Side-chain swaps in a minibinder against a ComGF family protein

The target is a ComGF family competence protein from Psychrobacillus.

Target sequence: MVLIMWSLYTTEKKVTDPQEVEWGLFIQYVEAYLNNVDSIMVQKSQPGIRFIKEGEEFDVEYASNVIRKQKNRLGNEPLLLNVQALKVSMEGQNITFFVTFFNGQQKEHTMYVTYSK

Starting minibinder sequence: GVDGIMEALDILYERAIKGGIEEVQDYEEIVFRVILDTKRAILKLEKEGEEEHKEAIKNYKRLLKHAKMLMLMAPKALEEKIKANQ

All structures and effects described here are predictions from a model, and none has been checked by experiment.

(1) The first candidate makes the swap L43V in the starting design, which serves as the template, meaning the best design so far. L43, on binder helix 2, rests against target E54. The predicted effect is strongly negative. No reliable binding arrangement emerges, perhaps because valine is too short to reach E54 and is less suited to a helix than leucine.

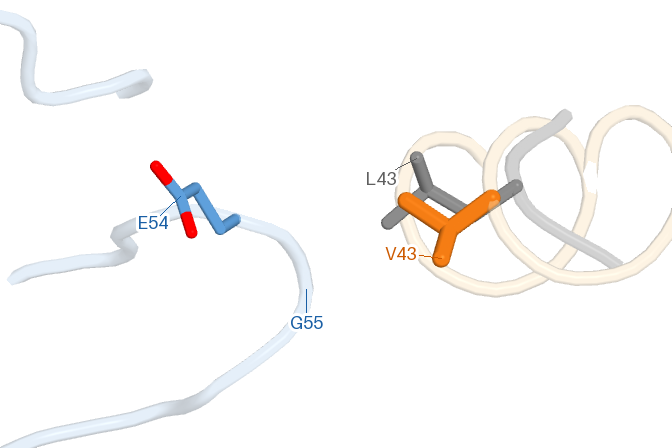
L43V beside target E54 and G55, with the old side chain in gray, the new one in orange and target residues in blue. Each close-up shows one of several predicted models, with close polar atoms joined by dashes; the text goes by what most predictions agree on, which may be fewer bonds.

(2) This candidate pairs L43E with K68D. L43 touches target E54, while K68, on helix 3, forms a salt bridge with target D38 and a hydrogen bond with target S116. The pair is expected to hurt badly. The binder's placement becomes uncertain, and charge repulsion is a likely cause, since each swap puts a carboxylate beside an acidic target residue.

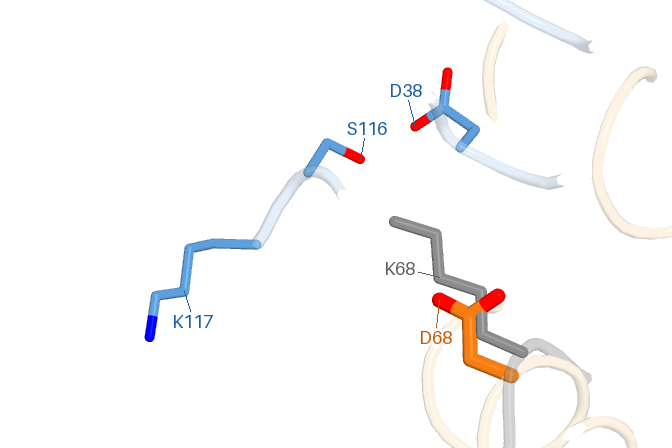
K68D laid onto the template's pose, with target D38, S116 and K117.

(3) D26T replaces a helix 2 aspartate that only grazes target K44, and M71Y replaces a helix 3 methionine lying against target M41. Their predicted effect is large and negative. New contacts cannot be assigned. A rigid tyrosine may fit poorly where methionine can bend, or threonine may weaken the helix, but the two effects are not separated.

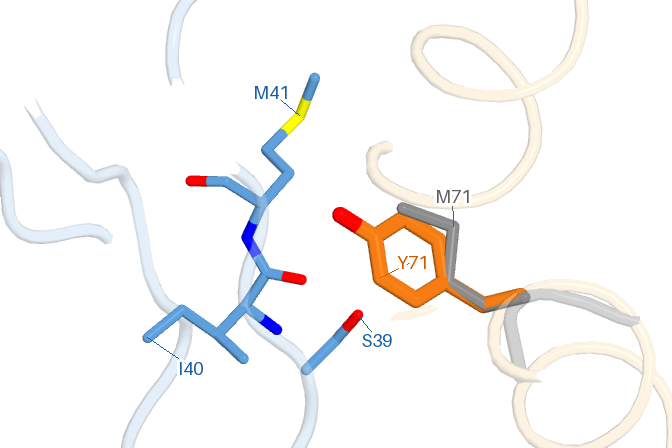
M71Y superimposed on the template's pose, near target S39, I40 and M41.

(4) F32Y adds a hydroxyl to a helix 2 ring that nestles among target strand residues S39, I40, M41, R50, F51, I52 and E57. The swap is expected to hurt severely. The model finds no convincing complex, which suggests that this closely surrounded site has neither room nor a hydrogen-bonding partner for the hydroxyl.

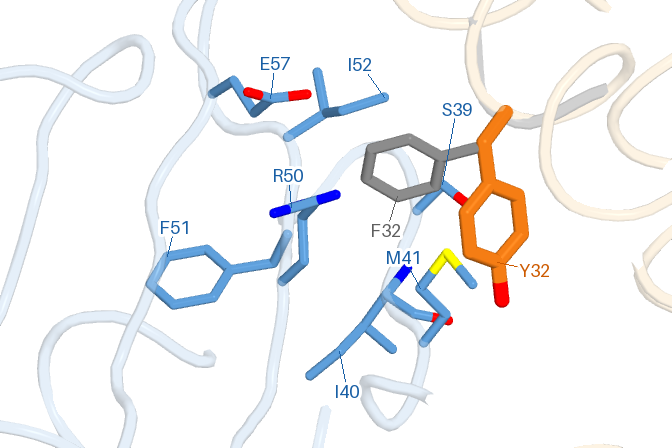
F32Y laid onto the template's pose, among target residues including S39, M41, R50, I52 and E57.

(5) R40L changes a helix 2 arginine that lies against target G55 and hydrogen-bonds to both the G55 backbone and target N72. The prediction is sharply negative. The binder has no well-defined position, plausibly because a leucine side chain cannot donate the hydrogen bonds that these target loops accept.

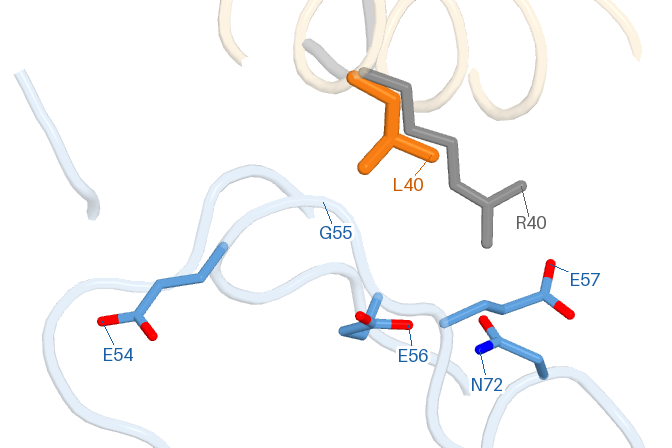
R40L superimposed on the template's pose, with target E54 through E57 and N72.

(6) F32Y, I35F and R40K are combined on helix 2. F32 sits on the target strands, I35 touches target S39 and I52, and R40 bonds to target G55 and N72. Together the swaps are expected to hurt greatly. No dependable interface is modelled. Because F32Y alone has a similar result, this says little about I35F or R40K.

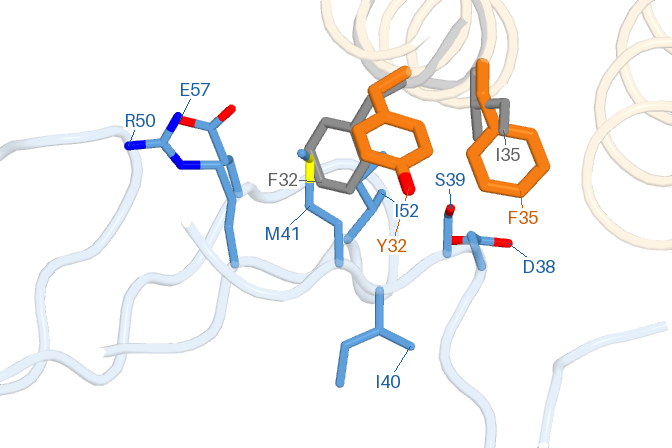
F32Y and I35F laid onto the template's pose, near target residues including S39, M41 and I52.

(7) The next candidate carries L36F and K68R. L36, on helix 2, contacts target I52 and E57, and K68 engages target D38 and S116. A strongly negative effect is predicted. The bound geometry is unresolved. Both swaps keep the character of the side chain but enlarge it, so shape may matter at one or both sites.

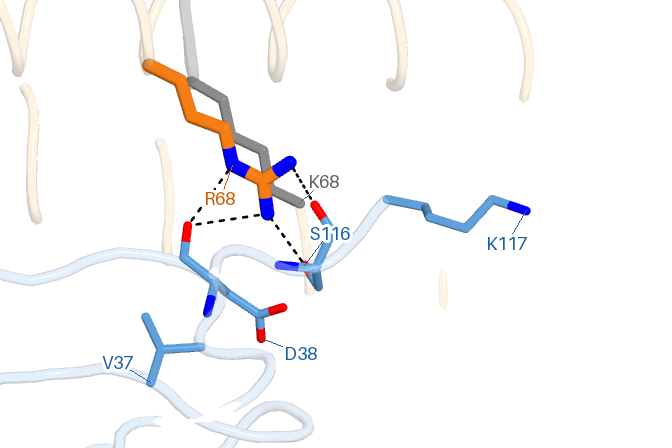
K68R with target V37, D38, S116 and K117.

(8) L36E, K68L and M71A alter, respectively, the leucine on target I52 and E57, the lysine paired with target D38, and the methionine beside target M41. The combination is expected to hurt heavily. The model cannot place this binder with confidence. Possible causes include a new acid next to target E57, the removal of a salt bridge and reduced nonpolar packing.

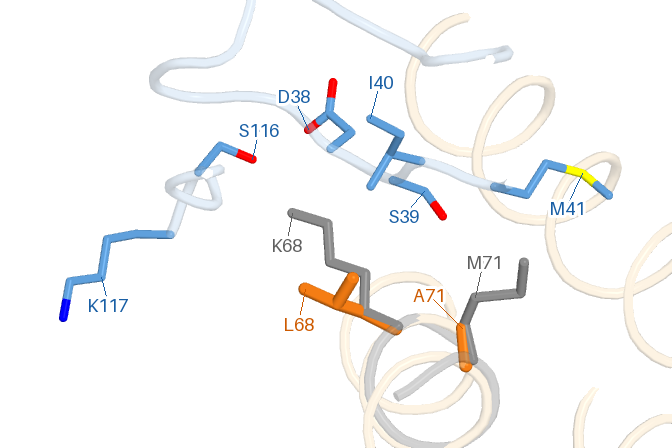
K68L and M71A superimposed on the template's pose, with target residues including D38, M41 and S116.

(9) I35L reshapes the side chain touching target S39 and I52, while K39E reverses the charge of a helix 2 lysine salt-bridged to target D38. The predicted effect is very negative. No trustworthy complex results. Repulsion between binder E39 and target D38 is the simplest inference, although I35L may contribute.

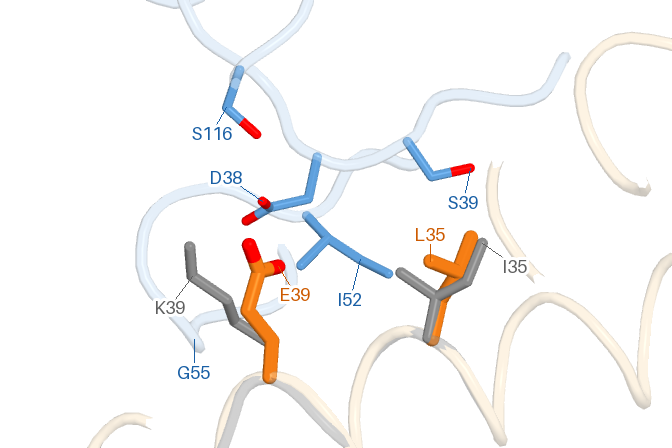
K39E and I35L laid onto the template's pose, with target residues including D38, S39 and I52.

(10) E28M replaces a helix 2 glutamate that makes only marginal contact with target M41. The swap is expected to help, and this candidate becomes the template. M28 settles against target M41, probably because a flexible nonpolar chain suits methionine better than a carboxylate does. Binder E29 also gains packing against M41, while binder M71 loses it. Binder R33 forms a salt bridge with target E57, though it also nears the positive charge of target R73.

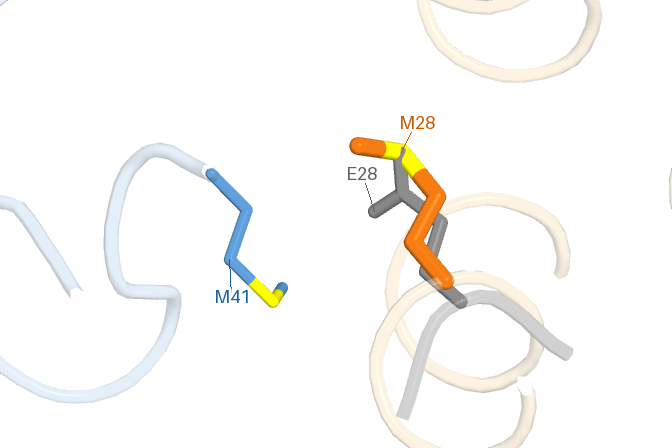
E28M beside target M41.

(11) E29Q, K68E and K83L are made on the new template. E29 touches target M41, K68 bonds to target D38 and S116, and K83, on helix 3, has no persistent target contact. The set is expected to hurt badly. The binding mode becomes uncertain. As in candidate 2, an acid at position 68 probably repels target D38, but the other swaps may matter as much.

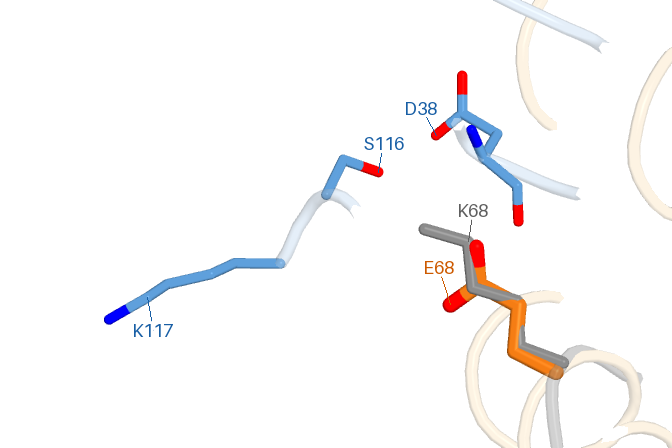
K68E superimposed on the template's pose, with target D38, S116 and K117.

(12) K83L alone removes a charge near the binder's C-terminus, where the lysine has no regular partner on the target. Its predicted effect is strongly negative. No reliable complex is obtained, and the template's contacts do not explain why. This swap could account for the result of candidate 11, which therefore cannot be pinned on K68E.

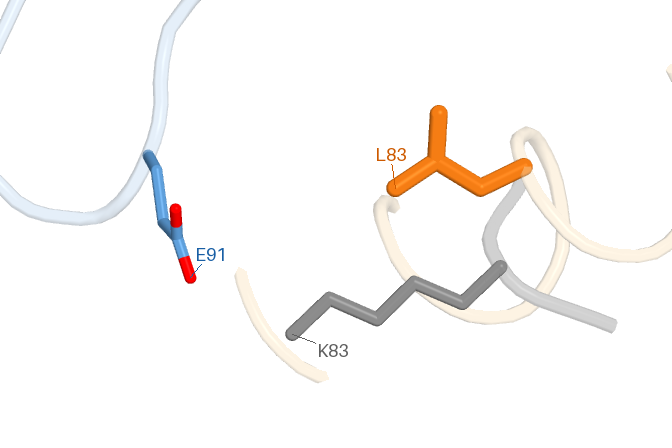
K83L laid onto the template's pose, with target E91.

(13) This candidate combines E7K on helix 1, D37K on helix 2 and P75Q on helix 3. None of the original residues touches the target consistently. The swaps are expected to help greatly, and all three enter the template. Q75 now lies against target M90, whereas K7 and K37 make no lasting contact. Binder E79 loses an unfavorable charge approach to target E91, and binder L36 loses contact with target G55. Removing proline may regularize helix 3, and the added positive charge may suit the acidic residues of the site, but no swap is isolated.

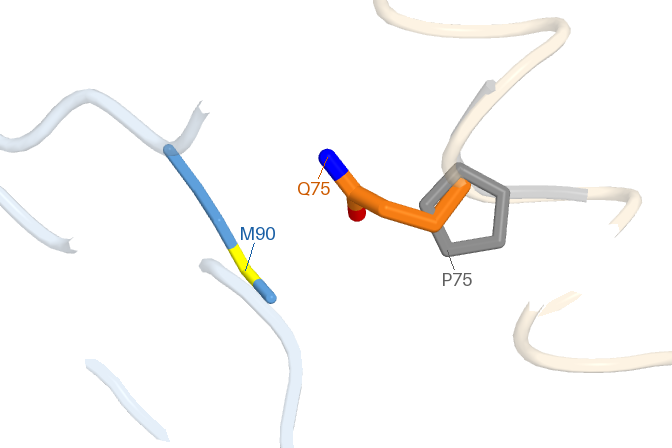
P75Q beside target M90.

(14) E22V and E79P replace two glutamates. E22, on helix 2, forms a salt bridge with target K44, and E79, on helix 3, rests on target E91 and hydrogen-bonds to the backbone of target G92. The predicted effect is negative, so the template stands. V22 only brushes K44, and P79 has no stable contact. Binder Q75 trades target M90 for a hydrogen bond to the backbone of target I40, and binder K83 loses a salt bridge that it makes with target E91 in this template. Both the lost polar contacts and distortion of the helix by proline are plausible causes.

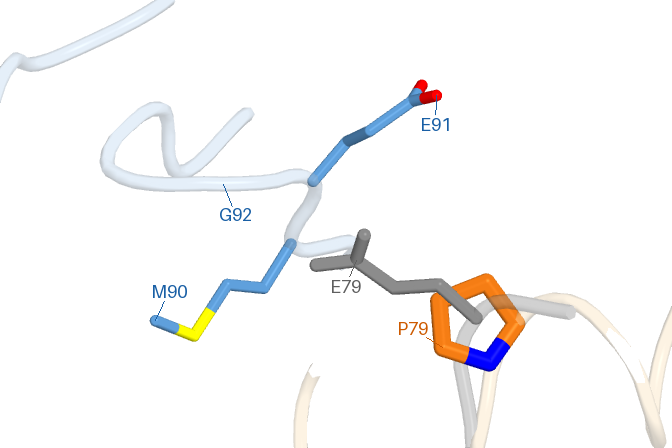
E79P with target M90, E91 and G92.

(15) F32Y is now paired with M71L. F32 still sits among target S39, M41, R50, F51, I52 and E57, while M71 lightly touches target S39 and M41. This candidate is expected to hurt severely. Its position on the target is poorly defined, as with the earlier Y32 candidates, which points to the hydroxyl and leaves the effect of M71L unknown.

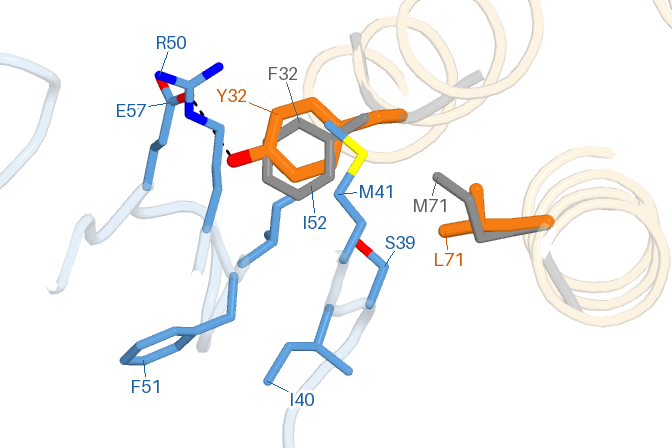
F32Y and M71L with target residues including S39, M41, R50, I52 and E57.

(16) V34T on helix 2 and A77K on helix 3 replace nonpolar residues that have no sustained contact with the target. The predicted effect is positive, and both swaps are kept. Neither new residue engages the target steadily, but binder E29 leaves target M41 and gains a salt bridge with target R73. The benefit may be indirect, through helix packing or overall charge, and cannot be assigned to either swap.

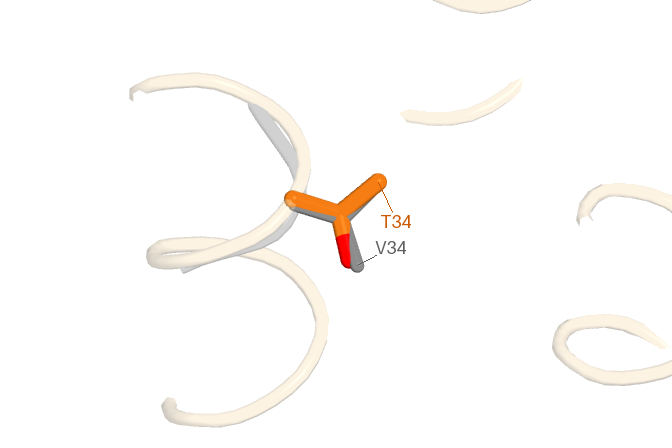
V34T, with no target residue close enough to be drawn.

The best design overall is candidate 16, which carries E7K, E28M, V34T, D37K, P75Q and A77K. It is predicted to be far better than the starting design, and its interface is modelled with confidence.

Final sequence: GVDGIMKALDILYERAIKGGIEEVQDYMEIVFRTILKTKRAILKLEKEGEEEHKEAIKNYKRLLKHAKMLMLMAQKKLEEKIKANQ

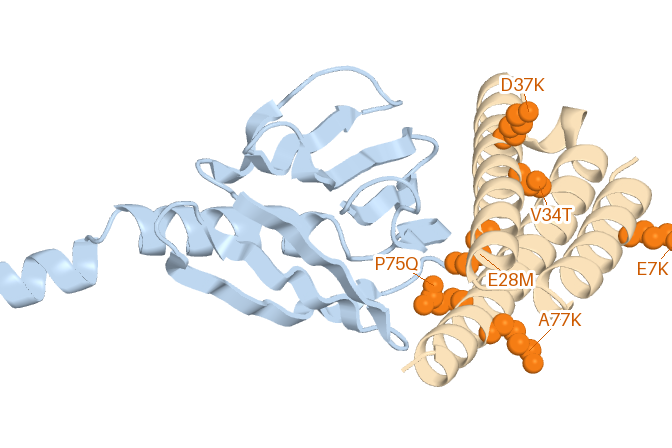
The whole final complex, with the target in pale blue, the binder in pale orange and side chains that differ from the start as orange spheres.

The predictions favor a binder that lays a nonpolar face of helix 2 across the target's strands. Phenylalanine at position 32 is central, with aliphatic I35 and L36 against target I52 and M28 against target M41. Polar side chains surround this patch. Binder K39 and K68 pair with target D38, R33 pairs with target E57, and R40 bonds to target G55, E56 and N72. Binder acids meet the basic residues, with E22 and D26 at target K44 and E29 at target R50 and R73. Helix 3 extends the interface through L72 on target Y115, Q75 on target M90 and E79 at the backbone of target G92. Added lysines outside the interface also feature in favored candidates, though only alongside other swaps.

The clearest changes to avoid, each unfavorable on its own in the predictions, are tyrosine at binder position 32, leucine at 40, valine at 43 and leucine at 83. With less certainty, because the evidence comes from combined swaps, the predictions also disfavor acids facing target D38 and proline at position 75 or 79 of helix 3.